Nanobody design against a Planctomycetota four helix bundle protein

The site on this four helix bundle protein from Planctomycetota mixes oily helical surface with charged side chains and polar loops. A binder must cover the hydrophobic parts without stranding polar groups away from water. All structures and binding outcomes here are computational estimates, and none has been measured.

Target sequence: MVASAKPNIQVRTFAFAARILKLVRALPTDAAGKAAAYQLARAGTSVGANVEEAQGSHSKAEFVRRMNIARSEAREALYWLRLVAEIDLLPKGRLSVITDEAEQIVRILVSIVKTARSRPA

Starting nanobody: QVQLAETGGGLVQPGGARTLSCAASESIGGLILLGWYRQAPGKPRELVAEIVEGGPPRYGDSLKGRFTISRDNAANTVNLQMNNLAPEDTALYYCNAILIGGMRFYSYWGQGTQVTVSS

Numbering runs sequentially along each chain, without an antibody scheme. Mutations are always in the binder, and each variant is compared with its parent, the best design so far.

Variant 1. Is binding impaired by Gly29Arg+Leu31Ile+Ile32Pro+Ile100Met? Prediction: Yes, it is impaired. In CDR1, Ile31 gives up a light touch on the target's Ser111 and Thr115, and Pro32 also loses Thr115. Arg29 only grazes target Arg119, while Met100 in CDR3 keeps isoleucine's partners. Thinner CDR1 packing may contribute, but no mutation is isolated.

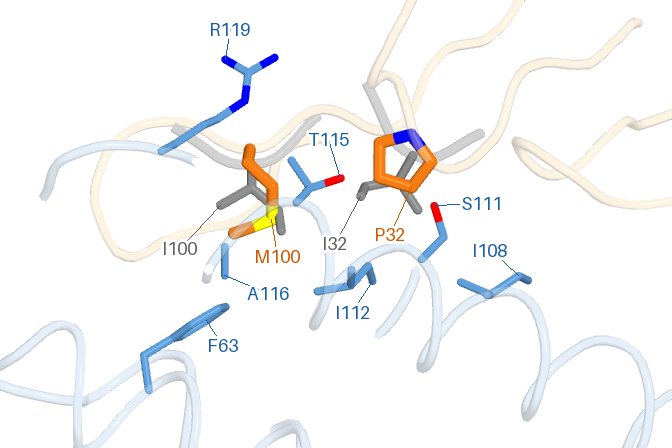
Ile100Met and Ile32Pro near target Phe63, Ile112 and Thr115, with old side chains gray, new ones orange and target residues blue. In every panel, a dashed line is a polar contact in that particular model; the text goes by what most predictions agree on, which may be fewer bonds.

Variant 2. Could you say whether Asn96Lys+Met103Val loses or gains affinity? Prediction: It loses affinity. Met103 lies along the target's Ser57–Lys60 loop and Phe63. The shorter valine forms a backbone hydrogen bond with target Gly56 but leaves His58, Ser59 and Lys60. Lys96 adds a hydrogen bond to target Asn8, which apparently cannot offset the lost loop coverage.

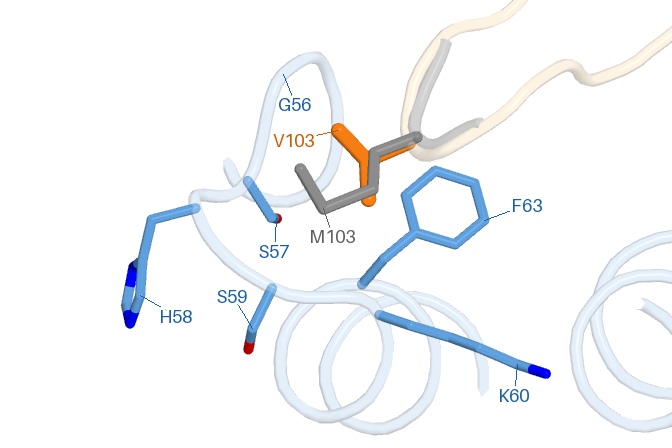
Met103Val beside target Gly56 to Lys60 and Phe63.

Variant 3. Is binding preserved in the Ile100Leu+Phe105His variant? Prediction: No, it is reduced. Phe105 occupies a largely hydrophobic patch formed by the target's Ile9, Phe63, Met67 and Ile112. His105 hydrogen-bonds to target Gln55 but loses Met67, and Leu100 trades target Ile112 for Ala116. A polar ring probably suits this patch less well.

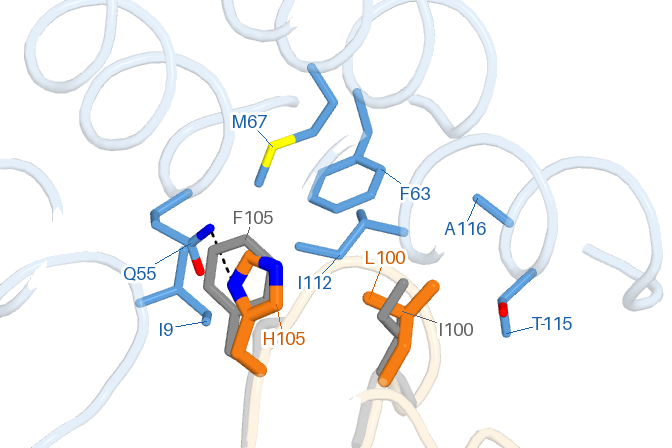
Phe105His and Ile100Leu among target Ile9, Gln55, Phe63, Met67 and Ile112.

Variant 4. Does Ile32Val+Asn96Leu+Met103Phe+Ser107Leu gain or lose affinity compared with the parent? Prediction: It gains affinity. Asn96 and Ser107 only brush the target's Pro7, whereas both leucines pack against it, with Leu107 also reaching Asn8. Phe103 covers target Ser57 to Ser59 and Phe63, while Val32 keeps only Ile112. Better burial of the proline is a plausible cause, though credit is shared. This variant becomes the parent.

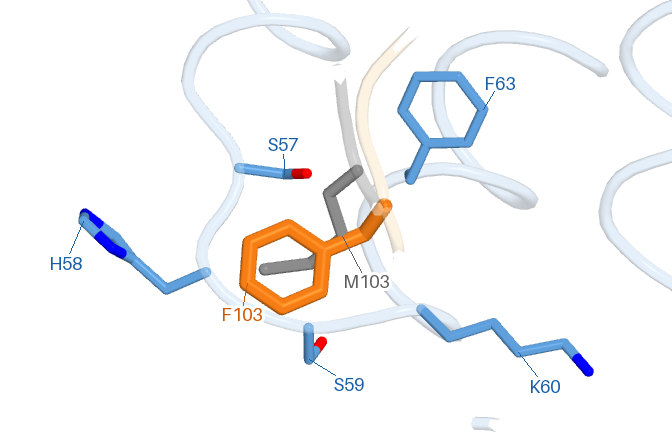
Met103Phe against target Ser57 to Lys60 and Phe63.

Variant 5. What happens to affinity when Gly29Ile+Phe105Arg is introduced? Prediction: Affinity falls sharply. No reliable complex emerges, so the new contacts are unknown. Arginine would bring a charge to the target's Ile9, Phe63 and Met67, which is probably costly, although replacing flexible Gly29 may also matter.

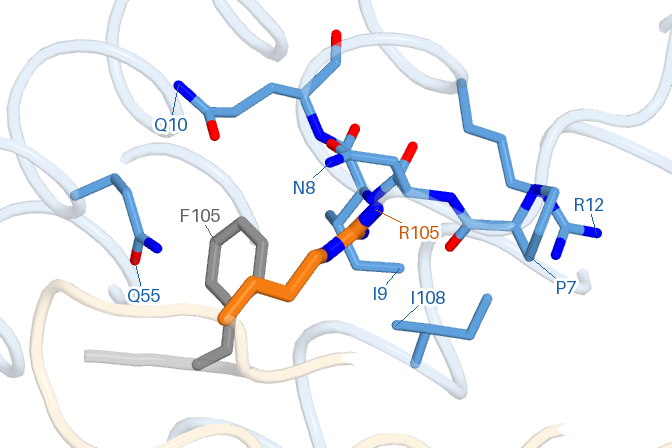
Phe105Arg near target Ile9, Gln10 and Gln55, with the variant overlaid on the earlier design's pose.

Variant 6. Is binding impaired by Gly29Gln+Ile100Trp? Prediction: Yes, severely, and the binder's placement is uncertain. The parent's Ile100 fits among the target's Phe63, Ile112, Thr115 and Ala116, where tryptophan may be too bulky. Gly29 is again replaced, so the cause stays ambiguous.

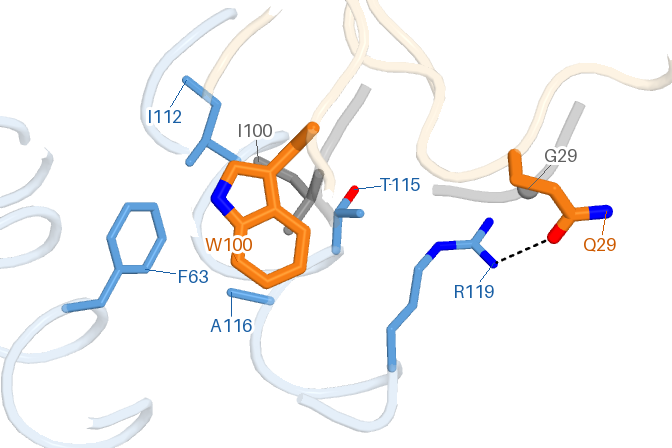
Ile100Trp and Gly29Gln with target Phe63, Ile112, Thr115 and Arg119.

Variant 7. Would Ile100Val+Arg104His lose or gain affinity? Prediction: Neither, and the parent stays. Val100 loses the target's Phe63 and Thr115 but retains Ile112 and Ala116. His104 keeps arginine's hydrogen bond to the backbone of target Gln55 while dropping the one to Ser57. Both positions appear to tolerate some shortening.

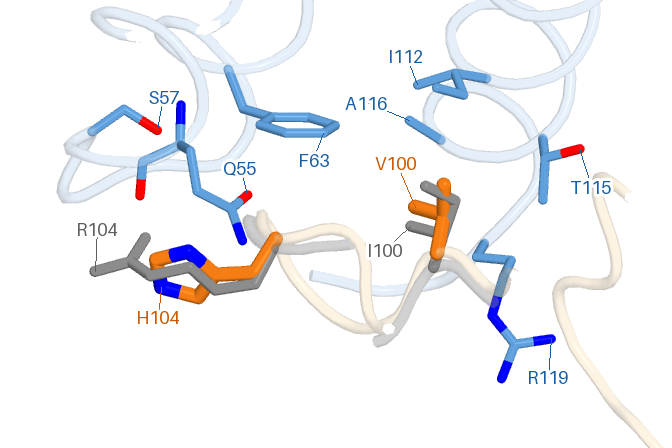
Ile100Val and Arg104His near target Gln55, Ser57, Ile112 and Ala116.

Variant 8. Is binding preserved in Arg58Leu+Ile100Val+Phe105Leu+Leu107Met? Prediction: Yes, essentially, though the parent is retained. Leu105 still fills the hydrophobic patch, and Val100 and Met107 keep most or all of their predecessors' packing. In CDR2, Leu58 gives up a salt bridge to the target's Glu101 but also removes a positive charge near target Arg12, effects that may cancel.

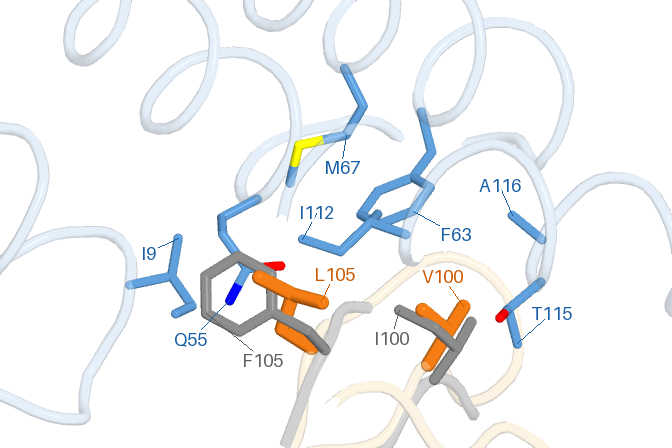
Phe105Leu and Ile100Val among target Ile9, Phe63, Met67 and Ile112.

Variant 9. Does Gly29Tyr+Ile98Pro+Ile100Val+Phe103Tyr gain or lose affinity? Prediction: It loses a great deal, with no dependable binding geometry. Val100 is tolerated in earlier variants, so suspicion falls on the rest. Proline could distort CDR3 where Ile98 meets the target's Ile9, and the tyrosines add bulk at position 29 and a hydroxyl at 103.

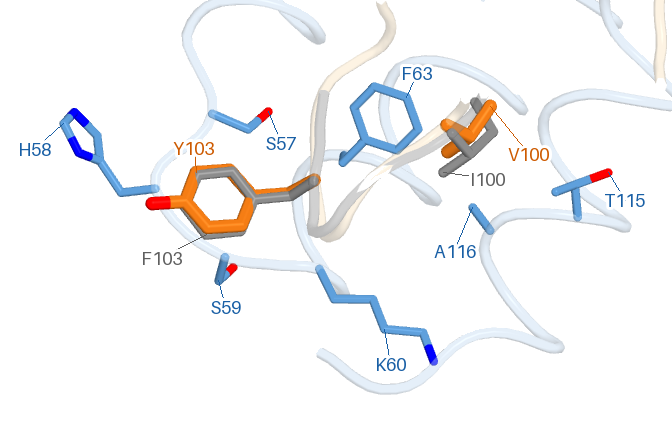
Phe103Tyr and Ile100Val near target Ser57 to Lys60, Phe63 and Thr115.

Variant 10. What happens to affinity with Pro56Tyr+Ile100Pro+Arg104Tyr+Phe105Gly? Prediction: It drops steeply, and no convincing complex forms. Glycine leaves no side chain for the hydrophobic patch, and Pro100 may reshape the loop. The tyrosines replace residues that contact the target's Arg107 and Gln55. Any of these changes could be responsible.

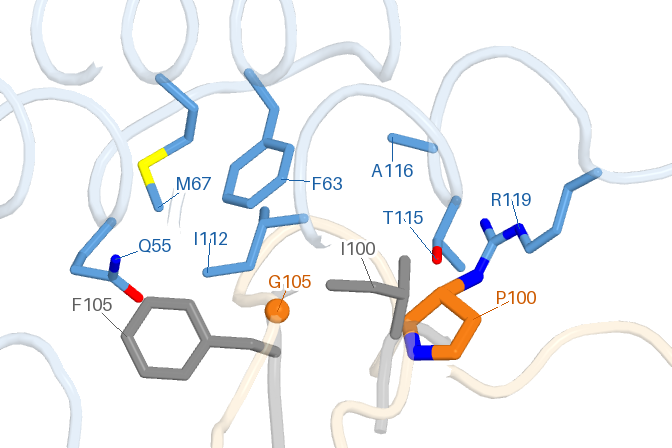
Phe105Gly and Ile100Pro facing target Phe63, Met67 and Ile112.

Variant 11. Is binding impaired by Leu33Trp+Glu53Gln+Phe103Tyr+Leu107Trp? Prediction: Yes, greatly. Trp33 loses leucine's contact with the target's Ile108, and Trp107 keeps Pro7 but loses Asn8. Tyr103 gains a backbone hydrogen bond to target Ser57 but leaves Phe63, while Gln53 remains peripheral. The larger side chains seem to fit less snugly.

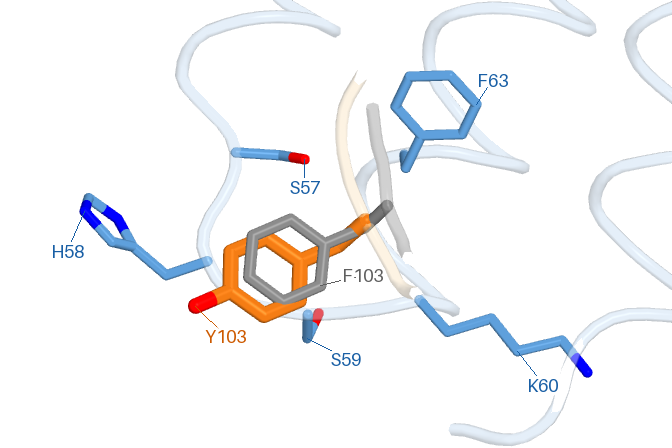
Phe103Tyr beside target Ser57 to Lys60 and Phe63.

Variant 12. Can you tell whether Glu50Asn+Val52Thr+Leu96Phe+Arg104Tyr loses or gains affinity? Prediction: It loses heavily, and its position on the target is unresolved. Neutral asparagine cannot reproduce Glu50's salt bridge with the target's Arg12, and threonine makes the contact with target Arg107 and Ile108 more polar. The new rings at 96 and 104 could equally disturb CDR3.

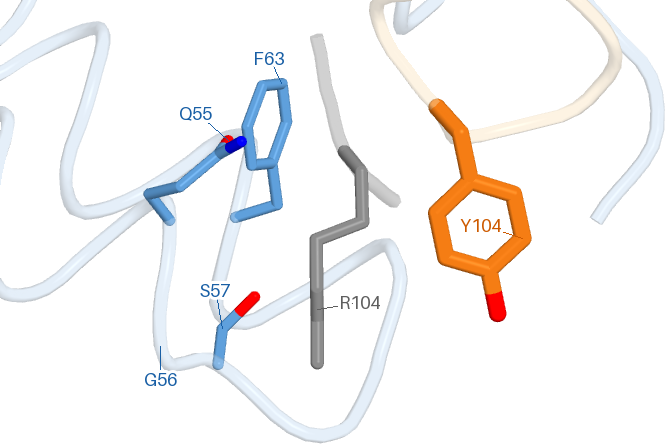
Arg104Tyr near target Gln55 to Ser57, with the variant overlaid on the earlier design's pose.

Variant 13. Is binding preserved in Gly29Glu+Val32Leu+Ile100Met+Phe105Thr? Prediction: No, it is much reduced. Small, polar Thr105 touches the target's Ile9 and Ile112 but abandons Gln55, Phe63 and Met67. Leu32 and Met100 largely maintain their packing, and Glu29 finds no stable partner. An underfilled patch is a likely explanation, though Gly29 is also gone.

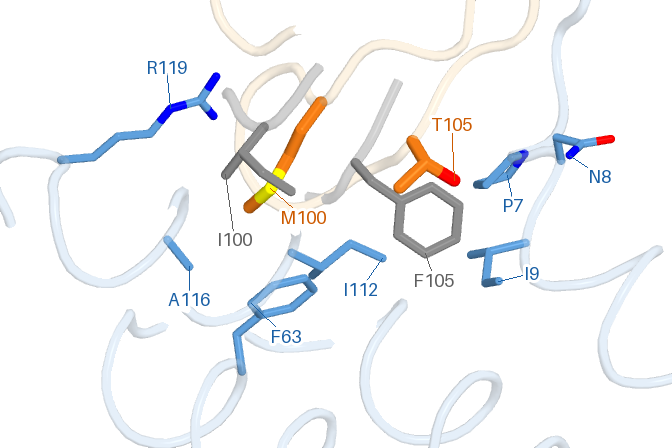
Ile100Met and Phe105Thr near target Ile9, Phe63 and Ile112.

Variant 14. Does Gly30Arg+Leu107Phe gain or lose affinity? Prediction: It loses affinity. Arg30 packs against the target's Arg119, bringing like charges together, and Phe107 holds target Pro7 but loses Asn8. Binder Leu33 and Ile98 also lose their contacts. Repulsion, a poorly fitting ring or both may be at work.

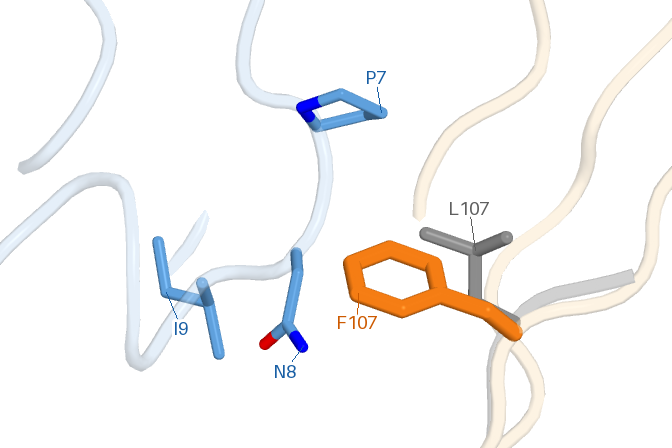
Leu107Phe beside target Pro7, Asn8 and Ile9.

Variant 15. What happens to affinity when Gly101Glu+Phe105Leu is introduced? Prediction: Affinity rises. Leu105 retains the target's Ile9, Met67 and backbone hydrogen bond to Gln55, gaining Ile112 while losing Gln10, Val51 and Phe63. Binder position 101 makes no stable contact before or after. Leu105 also appears in variant 8 without a net gain, so the contacts do not fully explain this result. This variant becomes the parent.

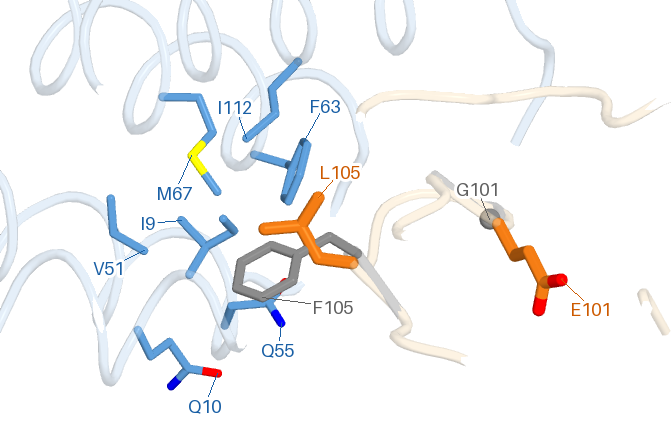
Phe105Leu and Gly101Glu with target Ile9, Gln55, Met67 and Ile112.

Variant 16. Is binding impaired by Arg58Lys+Leu107Phe? Prediction: Yes, it is impaired. Lys58 adds a salt bridge to the target's Asp100 and keeps Glu101, but remains near Arg12. Phe107 shifts from target Pro7 toward Ile9, and binder Leu96 also loses Pro7. Uncovering the proline may outweigh the extra charge pairing.

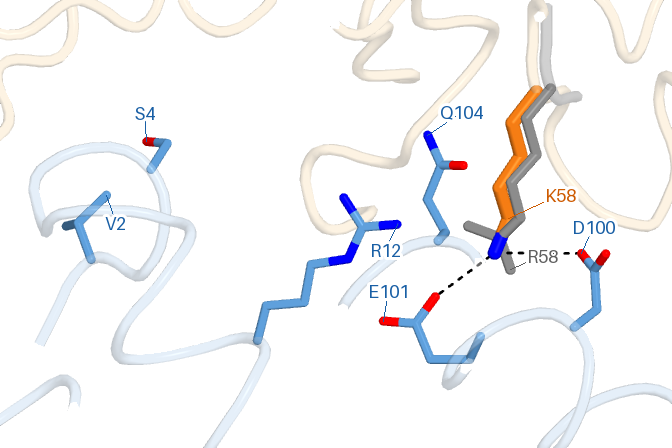
Arg58Lys among target Arg12, Asp100, Glu101 and Gln104.

The best design is variant 15, which carries Ile32Val+Asn96Leu+Gly101Glu+Met103Phe+Phe105Leu+Ser107Leu. It has a confidently modelled interface and is predicted to bind better than the starting nanobody.

Final sequence: QVQLAETGGGLVQPGGARTLSCAASESIGGLVLLGWYRQAPGKPRELVAEIVEGGPPRYGDSLKGRFTISRDNAANTVNLQMNNLAPEDTALYYCLAILIEGFRLYLYWGQGTQVTVSS

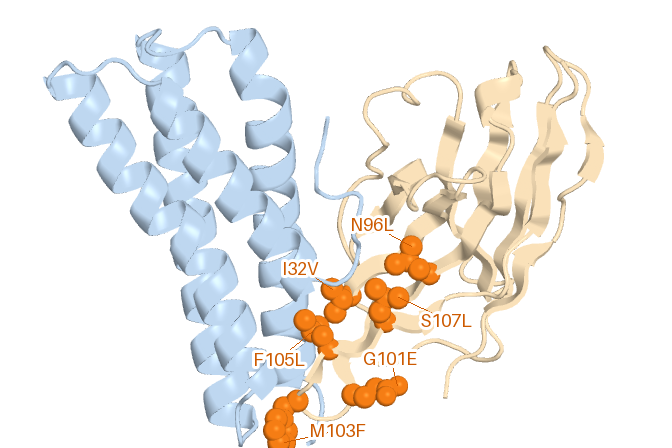
The whole final complex, with the target pale blue, the binder pale orange and side chains that differ from the start as orange spheres.

The predictions favor a mostly hydrophobic CDR3: leucine or phenylalanine at 105 against the target's Ile9 and Met67, isoleucine or valine at 100 against target Ile112, and phenylalanine at 103 along the target's Ser57–Lys60 loop. Target Pro7 suits leucine at binder position 96 and leucine or methionine at 107. The best design also keeps Glu50 paired with target Arg12, Arg104 hydrogen-bonded to the target's backbone, and Leu33 and Val52 on target Ile108.

The predictions disfavor polar or tiny residues at 105, aromatic rings at 107, tyrosine at 103 or 104, and replacing Gly29 or Gly30. Because every variant combines mutations, these preferences are inferences, but overall they favor well-fitted nonpolar packing over added bulk or extra polar bonds.